# Reading a nanobody interface, one edit at a time

An asparagine sits on a helix of the target with its polar side chain turned towards the binder, in a neighbourhood that is otherwise largely greasy and aromatic. A binder here has to satisfy that one polar group while also covering the hydrophobic surface around it. The target is a DUF5615 domain-containing protein from Caloramator, and the binder is a nanobody. Every structure and every binding outcome below is computed; none has been measured.

Target sequence: MIISIDDSLVDLYNQLKNLGYDVHKISENITSDAYIYSEKTTPLYKLNSMIEAKEGGSLMINCDNMDLKDIIYSIHHKTYTPLF

Starting nanobody: QVQLQESGGGLVQAGGSLRLSCAASRSDFSIYYANWYRQPPGMQRELVATIDPDDGTTYADSVKGRFTISRDRARNTVYLQMNSLKPEDTGVYYCNAYLRYGYSRNLWLYWGQGTQVTVSS

The predicted pose of the binder on its target:
């Protein structure tokens, strides 16, 4: 599973990387299975020009008001997209 | 499994018009934010138009004034009206949309299968 994170979310990037996830910065232009962003830093309309979905679709995780546990749960269980 | 299905492509003479449609295959998914891309023969895919959740639109410079993106929320469908078509508009047109399932806070960004547009001189 390839994850890209908004460049401004440095702490989350480091936390996920230290846990062994395959994480990249959105600016690296790596087509990813999941994208993590914050509306407070880089709203969706800006991200739209910076990201590309995988052929089977990509999960968009808005991490606002989420702790690390919530983000990890979303990555593994896709609780907000139950049809996959 | 949800899918985006494009339609409305075809062969048209230069100066003609086409209207492309993109619909989500399941009613429990809604189109939140949508894009049209195109891929000319032998070239990279390029962004053509966007429509945001508040119906705000943006366009590539090459299509401004000729193309219009719109949506019909009742039909869960996004459209691209293409007028004054030129041979350089030839390519495969892809719908790309952020889909929301029910009241989910997360979105899925999904590609359609593509529809061919060919503009002859």
């Amino acid at each position: 599973m390839i994850i890209s994170i908004d460049d401004s979310l440095v702490d989350l990037y480091n936390q996920l990387k230290n846990l062994g996830y395959d994480v990249h910065k959105i600016s690296e232009n790596i087509t990813s299975d999941a994208y993590i962003y914050s509306e407070k830093t880089t709203p969706l309309y800006k991200l739209n020009s910076m990201i590309e979905a995988k052929e089977g679709g990509s999960l968009m995780i808005n991490c606002d008001n989420m702790d690390l546990k919530d983000i990890i749960y979303s990555i593994h269980h896709k609780t907000y997209t139950p049809l996959f | 499994q949800v899918q985006l299905q494009e339609s409305g492509g075809g062969l048209v003479q230069a100066g003609g018009s086409l209207r492309l449609s993109c619909a989500a295959s399941r009613s429990d998914f809604s189109i939140y934010y949508a894009n049209w891309y195109r891929q000319p023969p032998g070239m990279q895919r390029e962004l053509v138009a966007t429509i945001d959740p508040d119906d705000g639109t943006t366009y590539a410079d090459s299509v401004k004034g000729r193309f219009t993106i719109s949506r019909d929320r009742a039909r869960n469908t996004v459209y691209l009206q293409m007028n004054s078509l030129k041979p350089e508009d030839t390519g495969v047109y892809y719908c790309n949309a952020y889909l929301r399932y029910g009241y989910s806070r997360n979105l899925w960004l999904y590609w359609g299968q593509g529809t061919q547009v060919t503009v002859s001189s």

Numbering runs sequentially along each chain as shown. The asparagine is the target's Asn48, with Leu44 and Tyr45 close by on the same helix. In the starting model, the binder's CDR1 residues Tyr32, Tyr33 and Asn35 face this helix, and Tyr98 from CDR3 joins them. Further along CDR3, Leu107 and Leu109 pair through their backbones with the target strand at Met60 and Ser58. Framework Arg45 forms a salt bridge with the target's Glu52. Each mutant below is compared with the running best, which at first is the starting design.

## p.Tyr32Asn/p.Leu107Ile

The first mutant changes two binder residues. Tyr32 in CDR1 packs on the target's Leu44. Leu107 in CDR3 packs on Met60 and shares a backbone hydrogen bond with it. What's the binding verdict on p.Tyr32Asn/p.Leu107Ile?

Result: Unfavorable: the prediction is weaker binding, and the running best stays. Asn32 has no lasting contact with the target, while Ile107 keeps the Met60 contacts and adds Leu44. Losing the aromatic ring at 32 may contribute, but the two edits are not separated.

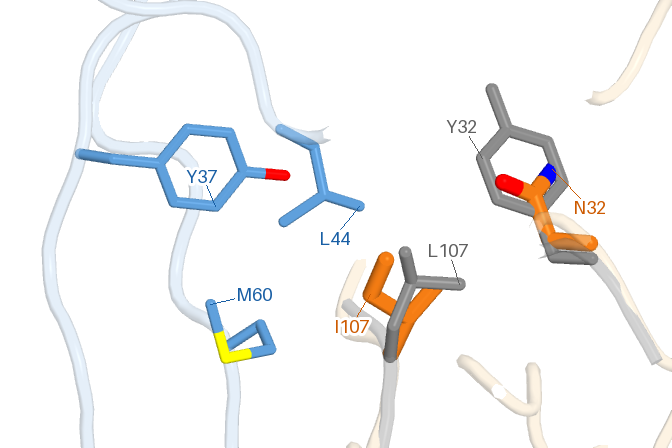
Close-up of p.Tyr32Asn/p.Leu107Ile near target residues Tyr37, Leu44 and Met60, with old side chains in gray, new ones in orange and the target's residues in blue. Throughout, dashed lines are the polar contacts of just the one model drawn; the description keeps to bonds found in a majority of the models.

## p.Arg26Phe

Arg26 lies in CDR1 and makes no lasting contact with the target. The edit swaps its charged side chain for an aromatic one. Is the p.Arg26Phe variant worse at binding the target than the running best?

Result: Yes, it is predicted to be worse, so the edit is dropped. Phe26 finds no partner on the target either. Elsewhere, the binder's Trp111 loses its packing on Glu52, and the binder's Tyr37 gains a hydrogen bond to the backbone of Asn48. These contacts do not clearly explain the result.

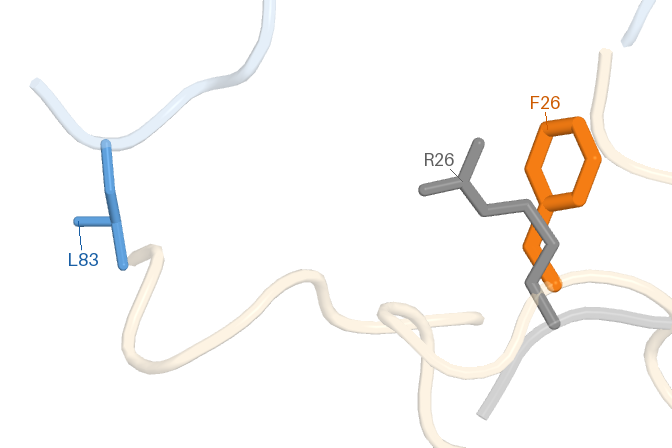
Close-up of p.Arg26Phe on the binder, with the target's Leu83.

## p.Thr50Val

Thr50, in CDR2, only grazes the target's Asn48. Valine is similar in size but lacks the hydroxyl. Would the p.Thr50Val variant bind the target weaker than the running best, or stronger?

Result: Probably neither; the two are predicted to be roughly equal, and the running best is unchanged. Val50 grazes Asn48 just as lightly. The binder's Tyr101 loses its packing on Pro82, with no visible cost. A small change at a residue that contributes so little contact would be expected to matter little.

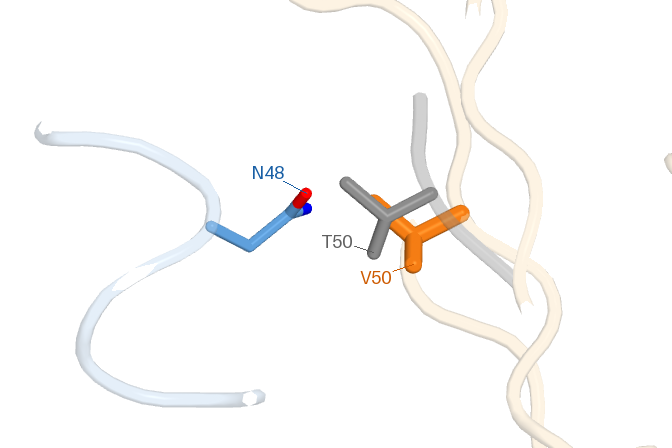
Close-up of p.Thr50Val on the binder beside the target's Asn48.

## p.Tyr33Asn/p.Arg105Ser

Tyr33 in CDR1 packs on Leu44, Tyr45 and Asn48 of the target helix. Arg105 in CDR3 packs on Met66, and its side chain hydrogen-bonds to the backbone of Asn62 and Asp64. This mutant makes both residues smaller. Would p.Tyr33Asn/p.Arg105Ser be considered an affinity-maturing change?

Result: No, it is predicted to erode affinity, and neither edit is kept. Asn33 retains only a light touch on Leu44, and Ser105 has no lasting contact. New hydrogen bonds appear elsewhere, including one from the binder's Asn106 to Ser74. They do not make up for the losses, among which the missing aromatic surface at 33 is a plausible factor.

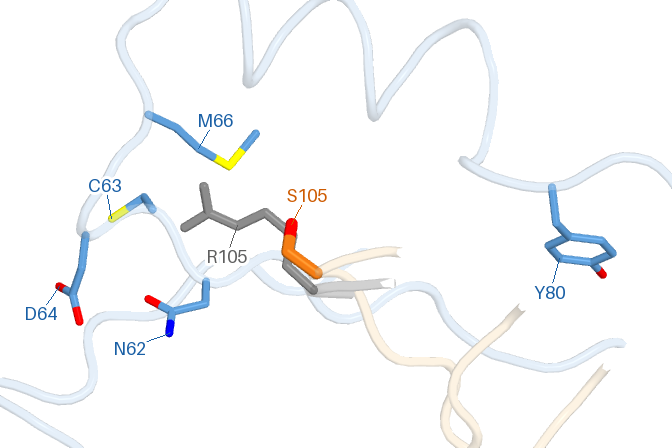
Close-up of p.Arg105Ser on the binder, with target residues Asn62, Cys63, Asp64, Met66 and Tyr80.

## p.Asn106Ile

Asn106 sits in CDR3 and packs on the target's Ile61 and Tyr80. The edit replaces a polar side chain with a branched hydrophobic one. What's the binding verdict on p.Asn106Ile?

Result: Indifferent: no real change is predicted, and the running best stays. Ile106 packs on Leu59 and Ser74 instead of the original pair. The binder's Tyr101 and Trp111 also lose their packing on Pro82 and Glu52. One set of contacts seems to be traded for another of similar value.

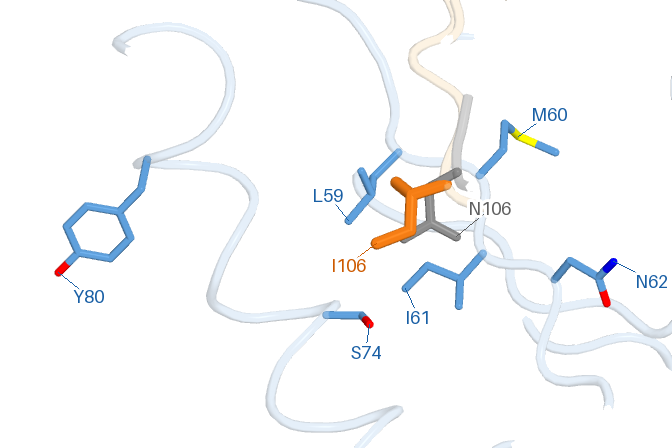
Close-up of p.Asn106Ile on the binder, with target residues Leu59, Met60, Ile61, Asn62, Ser74 and Tyr80.

## p.Arg26Ser/p.Asp28Gln

Both edits fall in CDR1, at residues with no lasting contact with the target. Together they remove one positive and one negative charge. Is the p.Arg26Ser/p.Asp28Gln variant worse at binding the target than the running best?

Result: No, it is predicted to be equivalent, and the running best is kept. Neither new side chain reaches the target. The binder's Asn106 gains a hydrogen bond to Ser74, while Tyr101 loses its packing on Pro82. With both positions off the interface, a flat result is unsurprising.

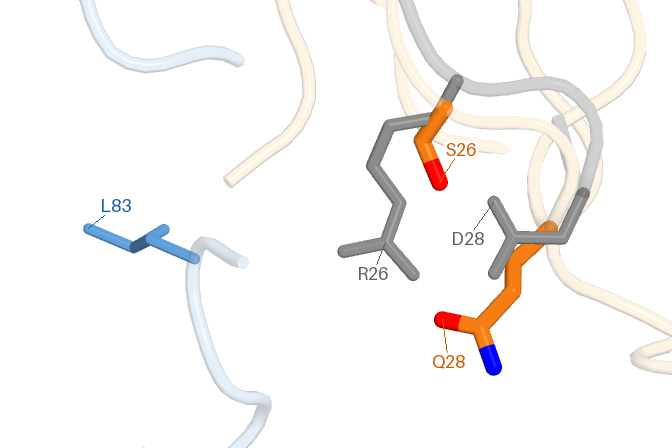
Close-up of p.Arg26Ser/p.Asp28Gln on the binder, with the target's Leu83.

## p.Tyr33Phe/p.Arg105Leu

This mutant returns to two positions already seen. Tyr33 packs on the target's Leu44, Tyr45 and Asn48, and the edit removes only its hydroxyl. Arg105 packs on Met66 and hydrogen-bonds to the backbone of Asn62 and Asp64; here it becomes leucine. Would the p.Tyr33Phe/p.Arg105Leu variant bind the target weaker than the running best, or stronger?

Result: Stronger, most likely, according to the prediction, so both edits carry forward in a new running best. Phe33 keeps all three helix contacts, which suggests that the ring matters more here than the hydroxyl. Leu105 has no lasting contact at this stage, so the contacts do not explain the gain, and it cannot be assigned to either edit.

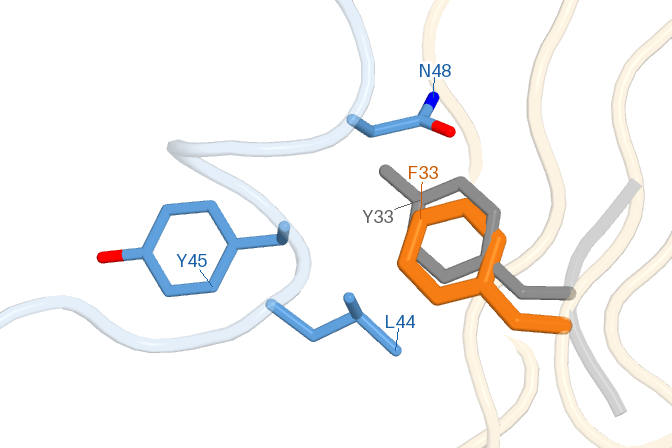
Close-up of p.Tyr33Phe on the binder against target residues Leu44, Tyr45 and Asn48.

## p.Tyr98Phe

Tyr98 in CDR3 packs on the target's Leu44, Asn48, Ile51 and Met60, and also hydrogen-bonds to Asn48. The edit keeps the ring and removes the hydroxyl. Would p.Tyr98Phe be considered an affinity-maturing change?

Result: No, it is predicted to erode affinity, and Tyr98 stays. Phe98 packs on the same four residues but has no hydrogen bond to Asn48. The binder's Trp108 also loses its packing on Thr81. The likely reason is the lost hydrogen bond, since the packing at 98 is preserved.

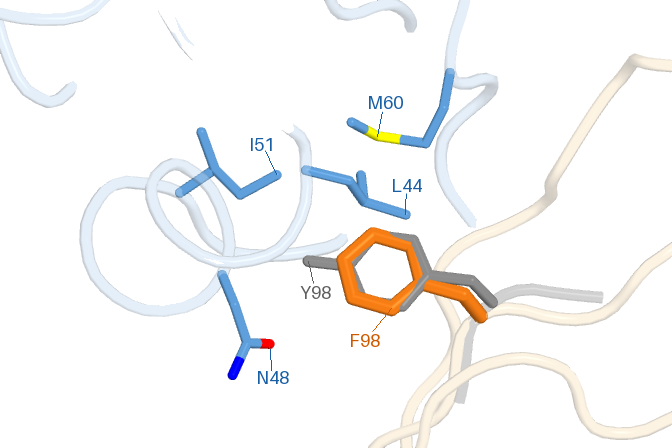
Close-up of p.Tyr98Phe on the binder, with target residues Leu44, Asn48, Ile51 and Met60.

## p.Leu107Trp/p.Tyr110Thr

Leu107 packs on the target's Met60 and pairs with it through the backbone. Tyr110, also in CDR3, packs on Gly56 and Gly57. One edit enlarges a side chain and the other shrinks one. What's the binding verdict on p.Leu107Trp/p.Tyr110Thr?

Result: Unfavorable: much weaker binding is predicted, and the running best stays. The model cannot place this mutant on the target with confidence, so there are no new contacts to interpret. Tryptophan may be too bulky for leucine's place, but the effect of losing Tyr110 cannot be separated from it.

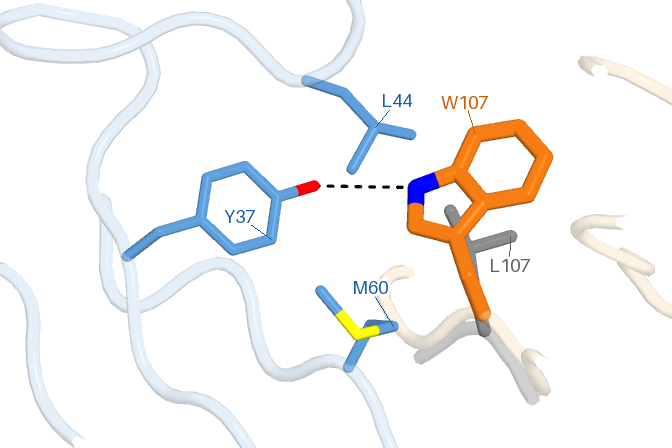
Close-up of p.Leu107Trp on the binder, with target residues Tyr37, Leu44 and Met60.

## p.Asn35Phe

Asn35 in CDR1 hydrogen-bonds to the target's Asn48. The edit gives up that polar side chain for an aromatic ring. Is the p.Asn35Phe variant worse at binding the target than the running best?

Result: No, it is predicted to be better, and Phe35 joins the running best. It packs on Tyr45 and Asn48, and the whole modelled pose shifts. The binder's Tyr37 and Asn96 now both hydrogen-bond to Asn48, and Leu105 packs on Met66. Some packing by Phe33, Tyr98 and Trp108 is lost. A plausible reading is that the ring adds hydrophobic cover while other residues satisfy Asn48.

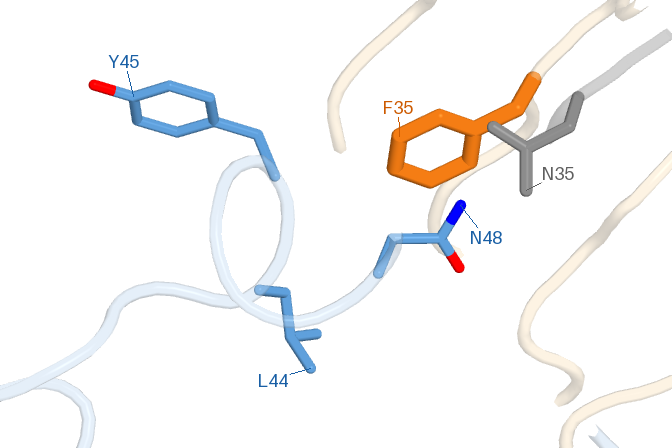
Close-up of p.Asn35Phe on the binder against target residues Leu44, Tyr45 and Asn48.

## p.Asn106Ser/p.Leu109Arg

In the running best, Asn106 packs on the target's Leu59 and hydrogen-bonds to Ser74. Leu109 packs on Ile51, Ala53 and Met60, and pairs with Ser58 through the backbone. This mutant shortens the first and puts a long, charged side chain at the second. Would the p.Asn106Ser/p.Leu109Arg variant bind the target weaker than the running best, or stronger?

Result: Weaker, most likely, and by a large predicted margin; neither edit is kept. Ser106 makes only light contacts. Arg109 gains several hydrogen bonds, including one to Asn48, and keeps the backbone pairing, but loses Ala53. The binder's Arg45 also loses its salt bridge with Glu52. A charge placed among hydrophobic contacts may cost more than its new bonds return, though the edits were made together.

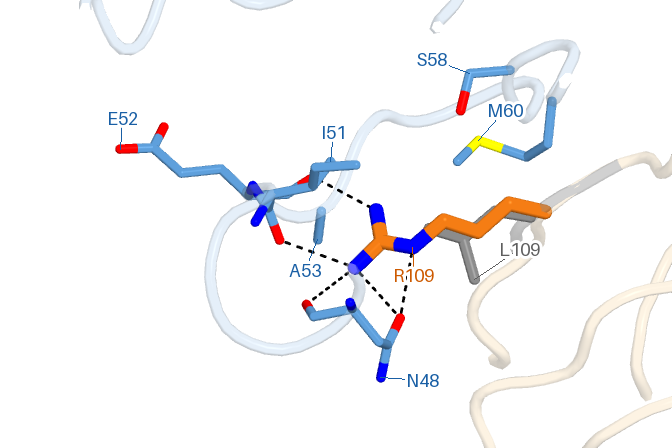
Close-up of p.Leu109Arg on the binder, with target residues Asn48, Ile51, Glu52, Ala53, Ser58 and Met60.

## p.Tyr32Arg/p.Ser104Gly

Tyr32 still packs on the target's Leu44. Ser104, in CDR3, has no lasting contact in the running best. The mutant puts a positive charge at 32 and removes the side chain at 104. Would p.Tyr32Arg/p.Ser104Gly be considered an affinity-maturing change?

Result: No, it is predicted to erode affinity, and the running best stands. Neither Arg32 nor Gly104 holds on to the target. The binder's Phe33 loses Tyr45, and Leu105 loses Met66. Trading an aromatic ring for a charge beside Leu44 may be part of the cause, but the pair leaves this open.

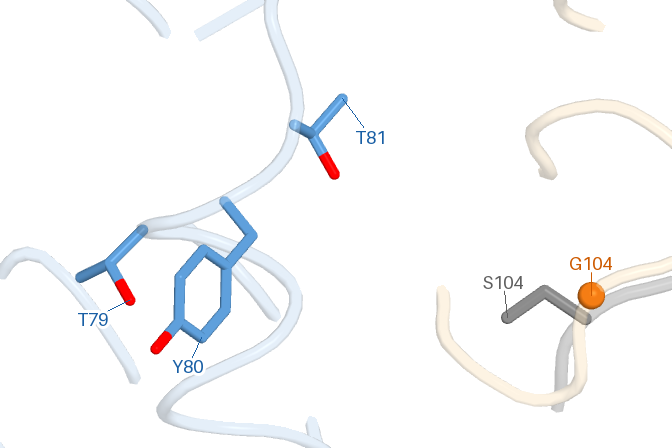
Close-up of p.Ser104Gly on the binder, with target residues Thr79, Tyr80 and Thr81.

## p.Tyr103Leu

Tyr103 is a CDR3 residue with no lasting contact with the target. Leucine keeps it hydrophobic but removes the ring and hydroxyl. What's the binding verdict on p.Tyr103Leu?

Result: Indifferent: no real change is predicted, and Tyr103 remains. Leu103 brushes Thr81, while the binder's Leu105 loses its packing on Met66. The edited residue contributes little contact before or after, which fits the flat outcome.

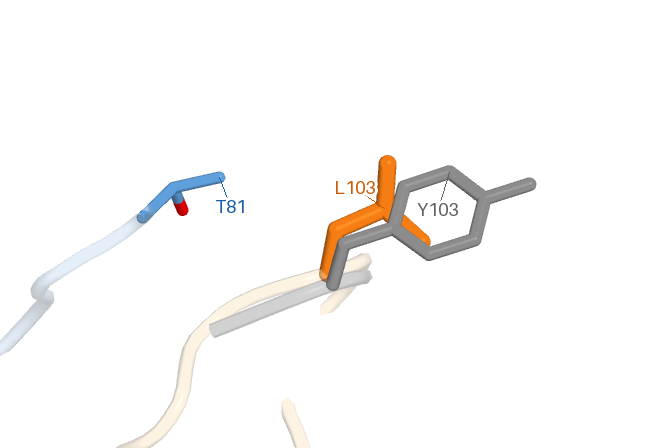
Close-up of p.Tyr103Leu on the binder beside the target's Thr81.

## p.Tyr101Leu

Tyr101, another CDR3 residue, packs on the target's Pro82 and Leu83 in the starting design but has no lasting contact in the running best. Is the p.Tyr101Leu variant worse at binding the target than the running best?

Result: No, the prediction is that it is equivalent, so the running best does not change. Leu101 makes slight contact with Thr79, and Leu105 again loses Met66. As at 103, there is little contact for the edit to disturb.

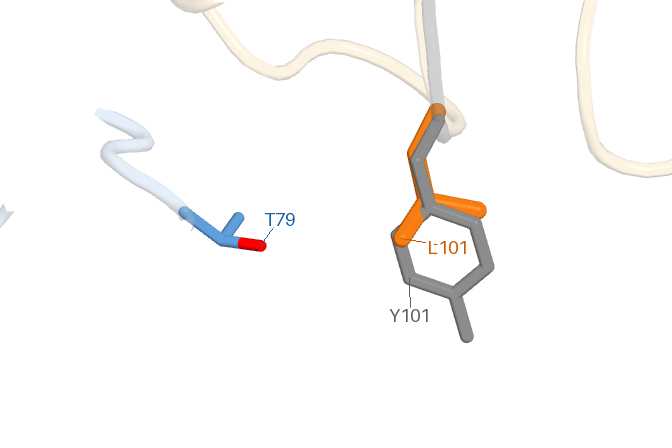
Close-up of p.Tyr101Leu on the binder beside the target's Thr79.

## p.Phe35Leu

Phe35 packs on the target's Tyr45 and Asn48. This edit keeps the position hydrophobic but takes away the aromatic ring. Would the p.Phe35Leu variant bind the target weaker than the running best, or stronger?

Result: Weaker, most likely, by the prediction, and Phe35 stays. Leu35 still packs on Asn48 but no longer on Tyr45. Since this is a single edit, it suggests that a hydrophobic side chain alone is not enough here, and that the larger, aromatic surface counts.

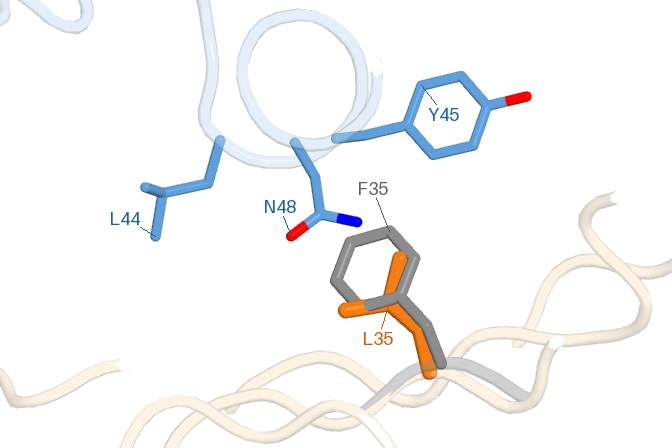
Close-up of p.Phe35Leu on the binder against target residues Leu44, Tyr45 and Asn48.

## p.Tyr98Arg

Tyr98 packs on the target's Leu44, Asn48 and Met60 in the running best, and hydrogen-bonds to Asn48. Arginine can still form hydrogen bonds, but it brings a charge and no ring. Would p.Tyr98Arg be considered an affinity-maturing change?

Result: No, it is predicted to erode affinity severely, and Tyr98 is retained. The modelled complex has no dependable placement, so contacts for Arg98 cannot be read. A charged side chain is probably a poor match for the hydrophobic part of this site.

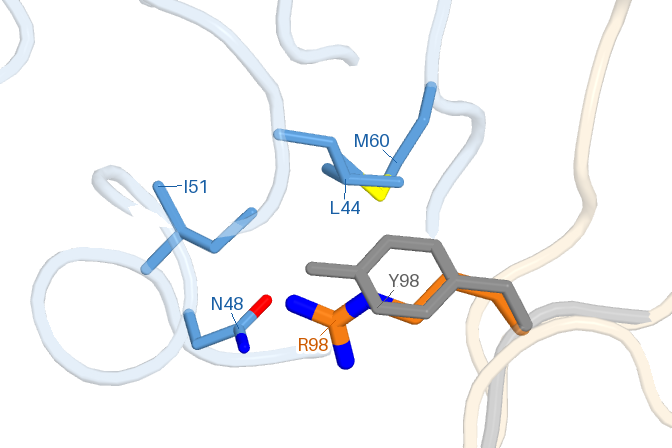
Close-up of p.Tyr98Arg on the binder, with target residues Leu44, Asn48, Ile51 and Met60.

## p.Ser30Arg/p.Asn106Leu

Ser30 in CDR1 has no lasting contact with the target. Asn106 packs on Leu59 and hydrogen-bonds to Ser74. The mutant adds a positive charge at 30 and a hydrophobic side chain at 106. What's the binding verdict on p.Ser30Arg/p.Asn106Leu?

Result: Favorable: stronger binding is predicted, and both edits enter the new running best. Arg30 does not settle on the target. Leu106 packs on Leu59, Ile61, Ser74, Lys78, Thr79 and Tyr80, and the binder's Ser104 gains a hydrogen bond to Thr79. Tyr32 loses Leu44, and Leu105 loses Met66. The broader packing at 106 probably helps, although a contribution from Arg30 cannot be excluded.

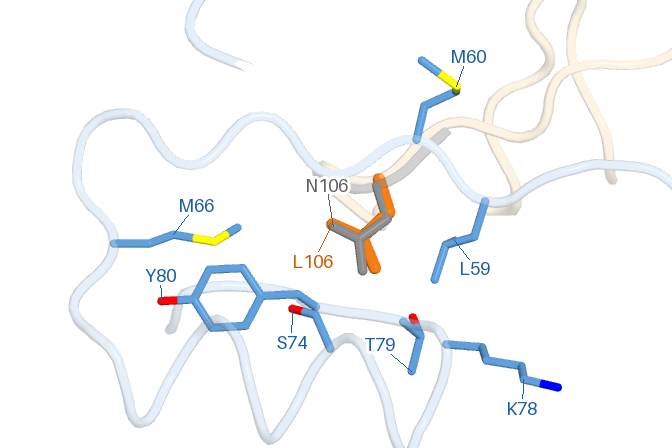
Close-up of p.Asn106Leu on the binder, with target residues Leu59, Met60, Met66, Ser74, Lys78, Thr79 and Tyr80.

## p.Asn96Tyr/p.Leu106Met

Asn96 in CDR3 hydrogen-bonds to the target's Asn48. Leu106 has the six-residue packing just described. The mutant enlarges the first and gives the second a longer, more flexible side chain. Is the p.Asn96Tyr/p.Leu106Met variant worse at binding the target than the running best?

Result: Yes, it is predicted to be far worse, and both edits are dropped. Tyr96 turns to Ala53, packing on it and hydrogen-bonding to its backbone, so the bond to Asn48 is gone. Met106 packs only on Leu59 and Ser74. The binder's Tyr37 also loses Asn48, and Arg45 loses Glu52. Tyrosine's bulk may disturb this crowded region, but the two edits cannot be told apart.

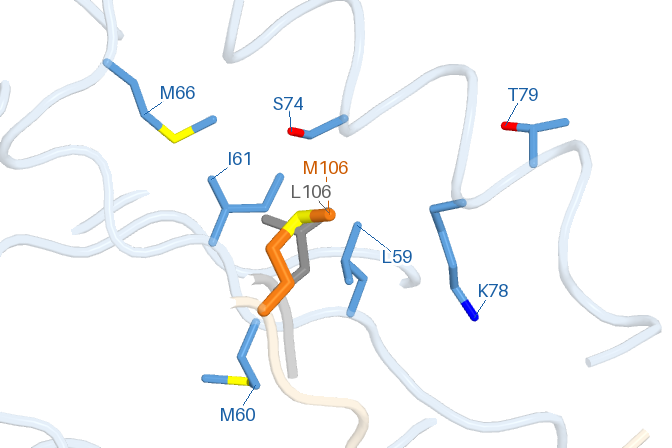
Close-up of p.Leu106Met on the binder, with target residues Leu59, Met60, Ile61, Met66, Ser74, Lys78 and Thr79.

## p.Leu107Gly/p.Trp108Tyr

Leu107 packs on the target's Met60 and pairs with its backbone. Its neighbour Trp108 packs on Gly57, Ser58, Leu59 and Lys78. The mutant removes one side chain and replaces the other with a smaller aromatic. Would the p.Leu107Gly/p.Trp108Tyr variant bind the target weaker than the running best, or stronger?

Result: Weaker, most likely, with a large predicted loss, so the running best is unchanged. The model gives no trustworthy placement for the mutant. Losing hydrophobic surface at both neighbours is a reasonable explanation, but their shares are unknown.

## The final design

The overall best is the mutant that brought in Arg30 and Leu106, on top of Phe33, Phe35 and Leu105. It is predicted to bind far more strongly than the starting design, and its modelled interface is confident.

Final nanobody: QVQLQESGGGLVQAGGSLRLSCAASRSDFRIYFAFWYRQPPGMQRELVATIDPDDGTTYADSVKGRFTISRDRARNTVYLQMNSLKPEDTGVYYCNAYLRYGYSLLLWLYWGQGTQVTVSS

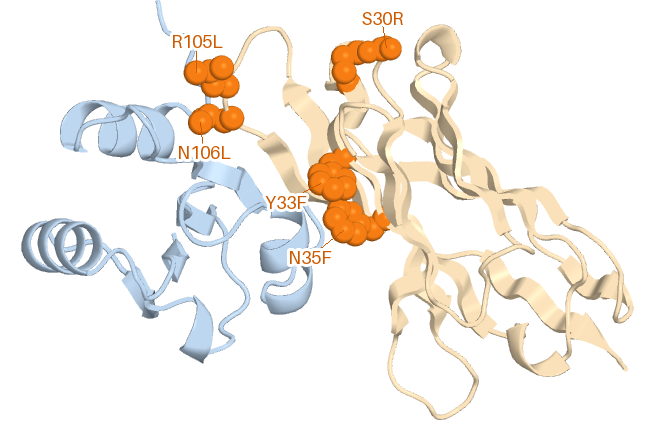
The whole final complex, with the target in pale blue, the binder in pale orange and the side chains that differ from the start as orange spheres.

## What this target wants from a binder

The predictions favor aromatic side chains against the target's helix. At binder position 35, phenylalanine beats both asparagine and leucine in single edits, which makes this the clearest lesson about shape. Position 33 also seems to want a ring: phenylalanine keeps the helix contacts and asparagine loses most of them, though both were tested alongside changes at 105.

Asn48 still needs a polar partner. Tyr98 supplies both a ring and a hydrogen bond, and the predictions favor keeping both: phenylalanine is worse there and arginine far worse. Asn96 and the binder's Tyr37 also hydrogen-bond to Asn48 in the final model. Replacing Asn96 with tyrosine accompanies a large predicted loss, but position 106 changed at the same time.

Along the target strand, the predictions favor leucine at 107 and 109 and tryptophan at 108. Every change tried at these positions fared worse, though always in a pair. Leucine at 106 offers the broadest packing. Isoleucine there made no real difference in the starting design, so being hydrophobic is not a guarantee; side-chain shape and the surrounding design may both matter.

What to avoid, then, is charge within the hydrophobic contacts, lost aromatic surface facing the helix, and abrupt size changes along the central CDR3 stretch. Positions 50, 101 and 103 tolerate the conservative edits tried. Position 26 is less simple: it has no lasting contact, yet phenylalanine is predicted to hurt, so a residue off the interface is not automatically free to change.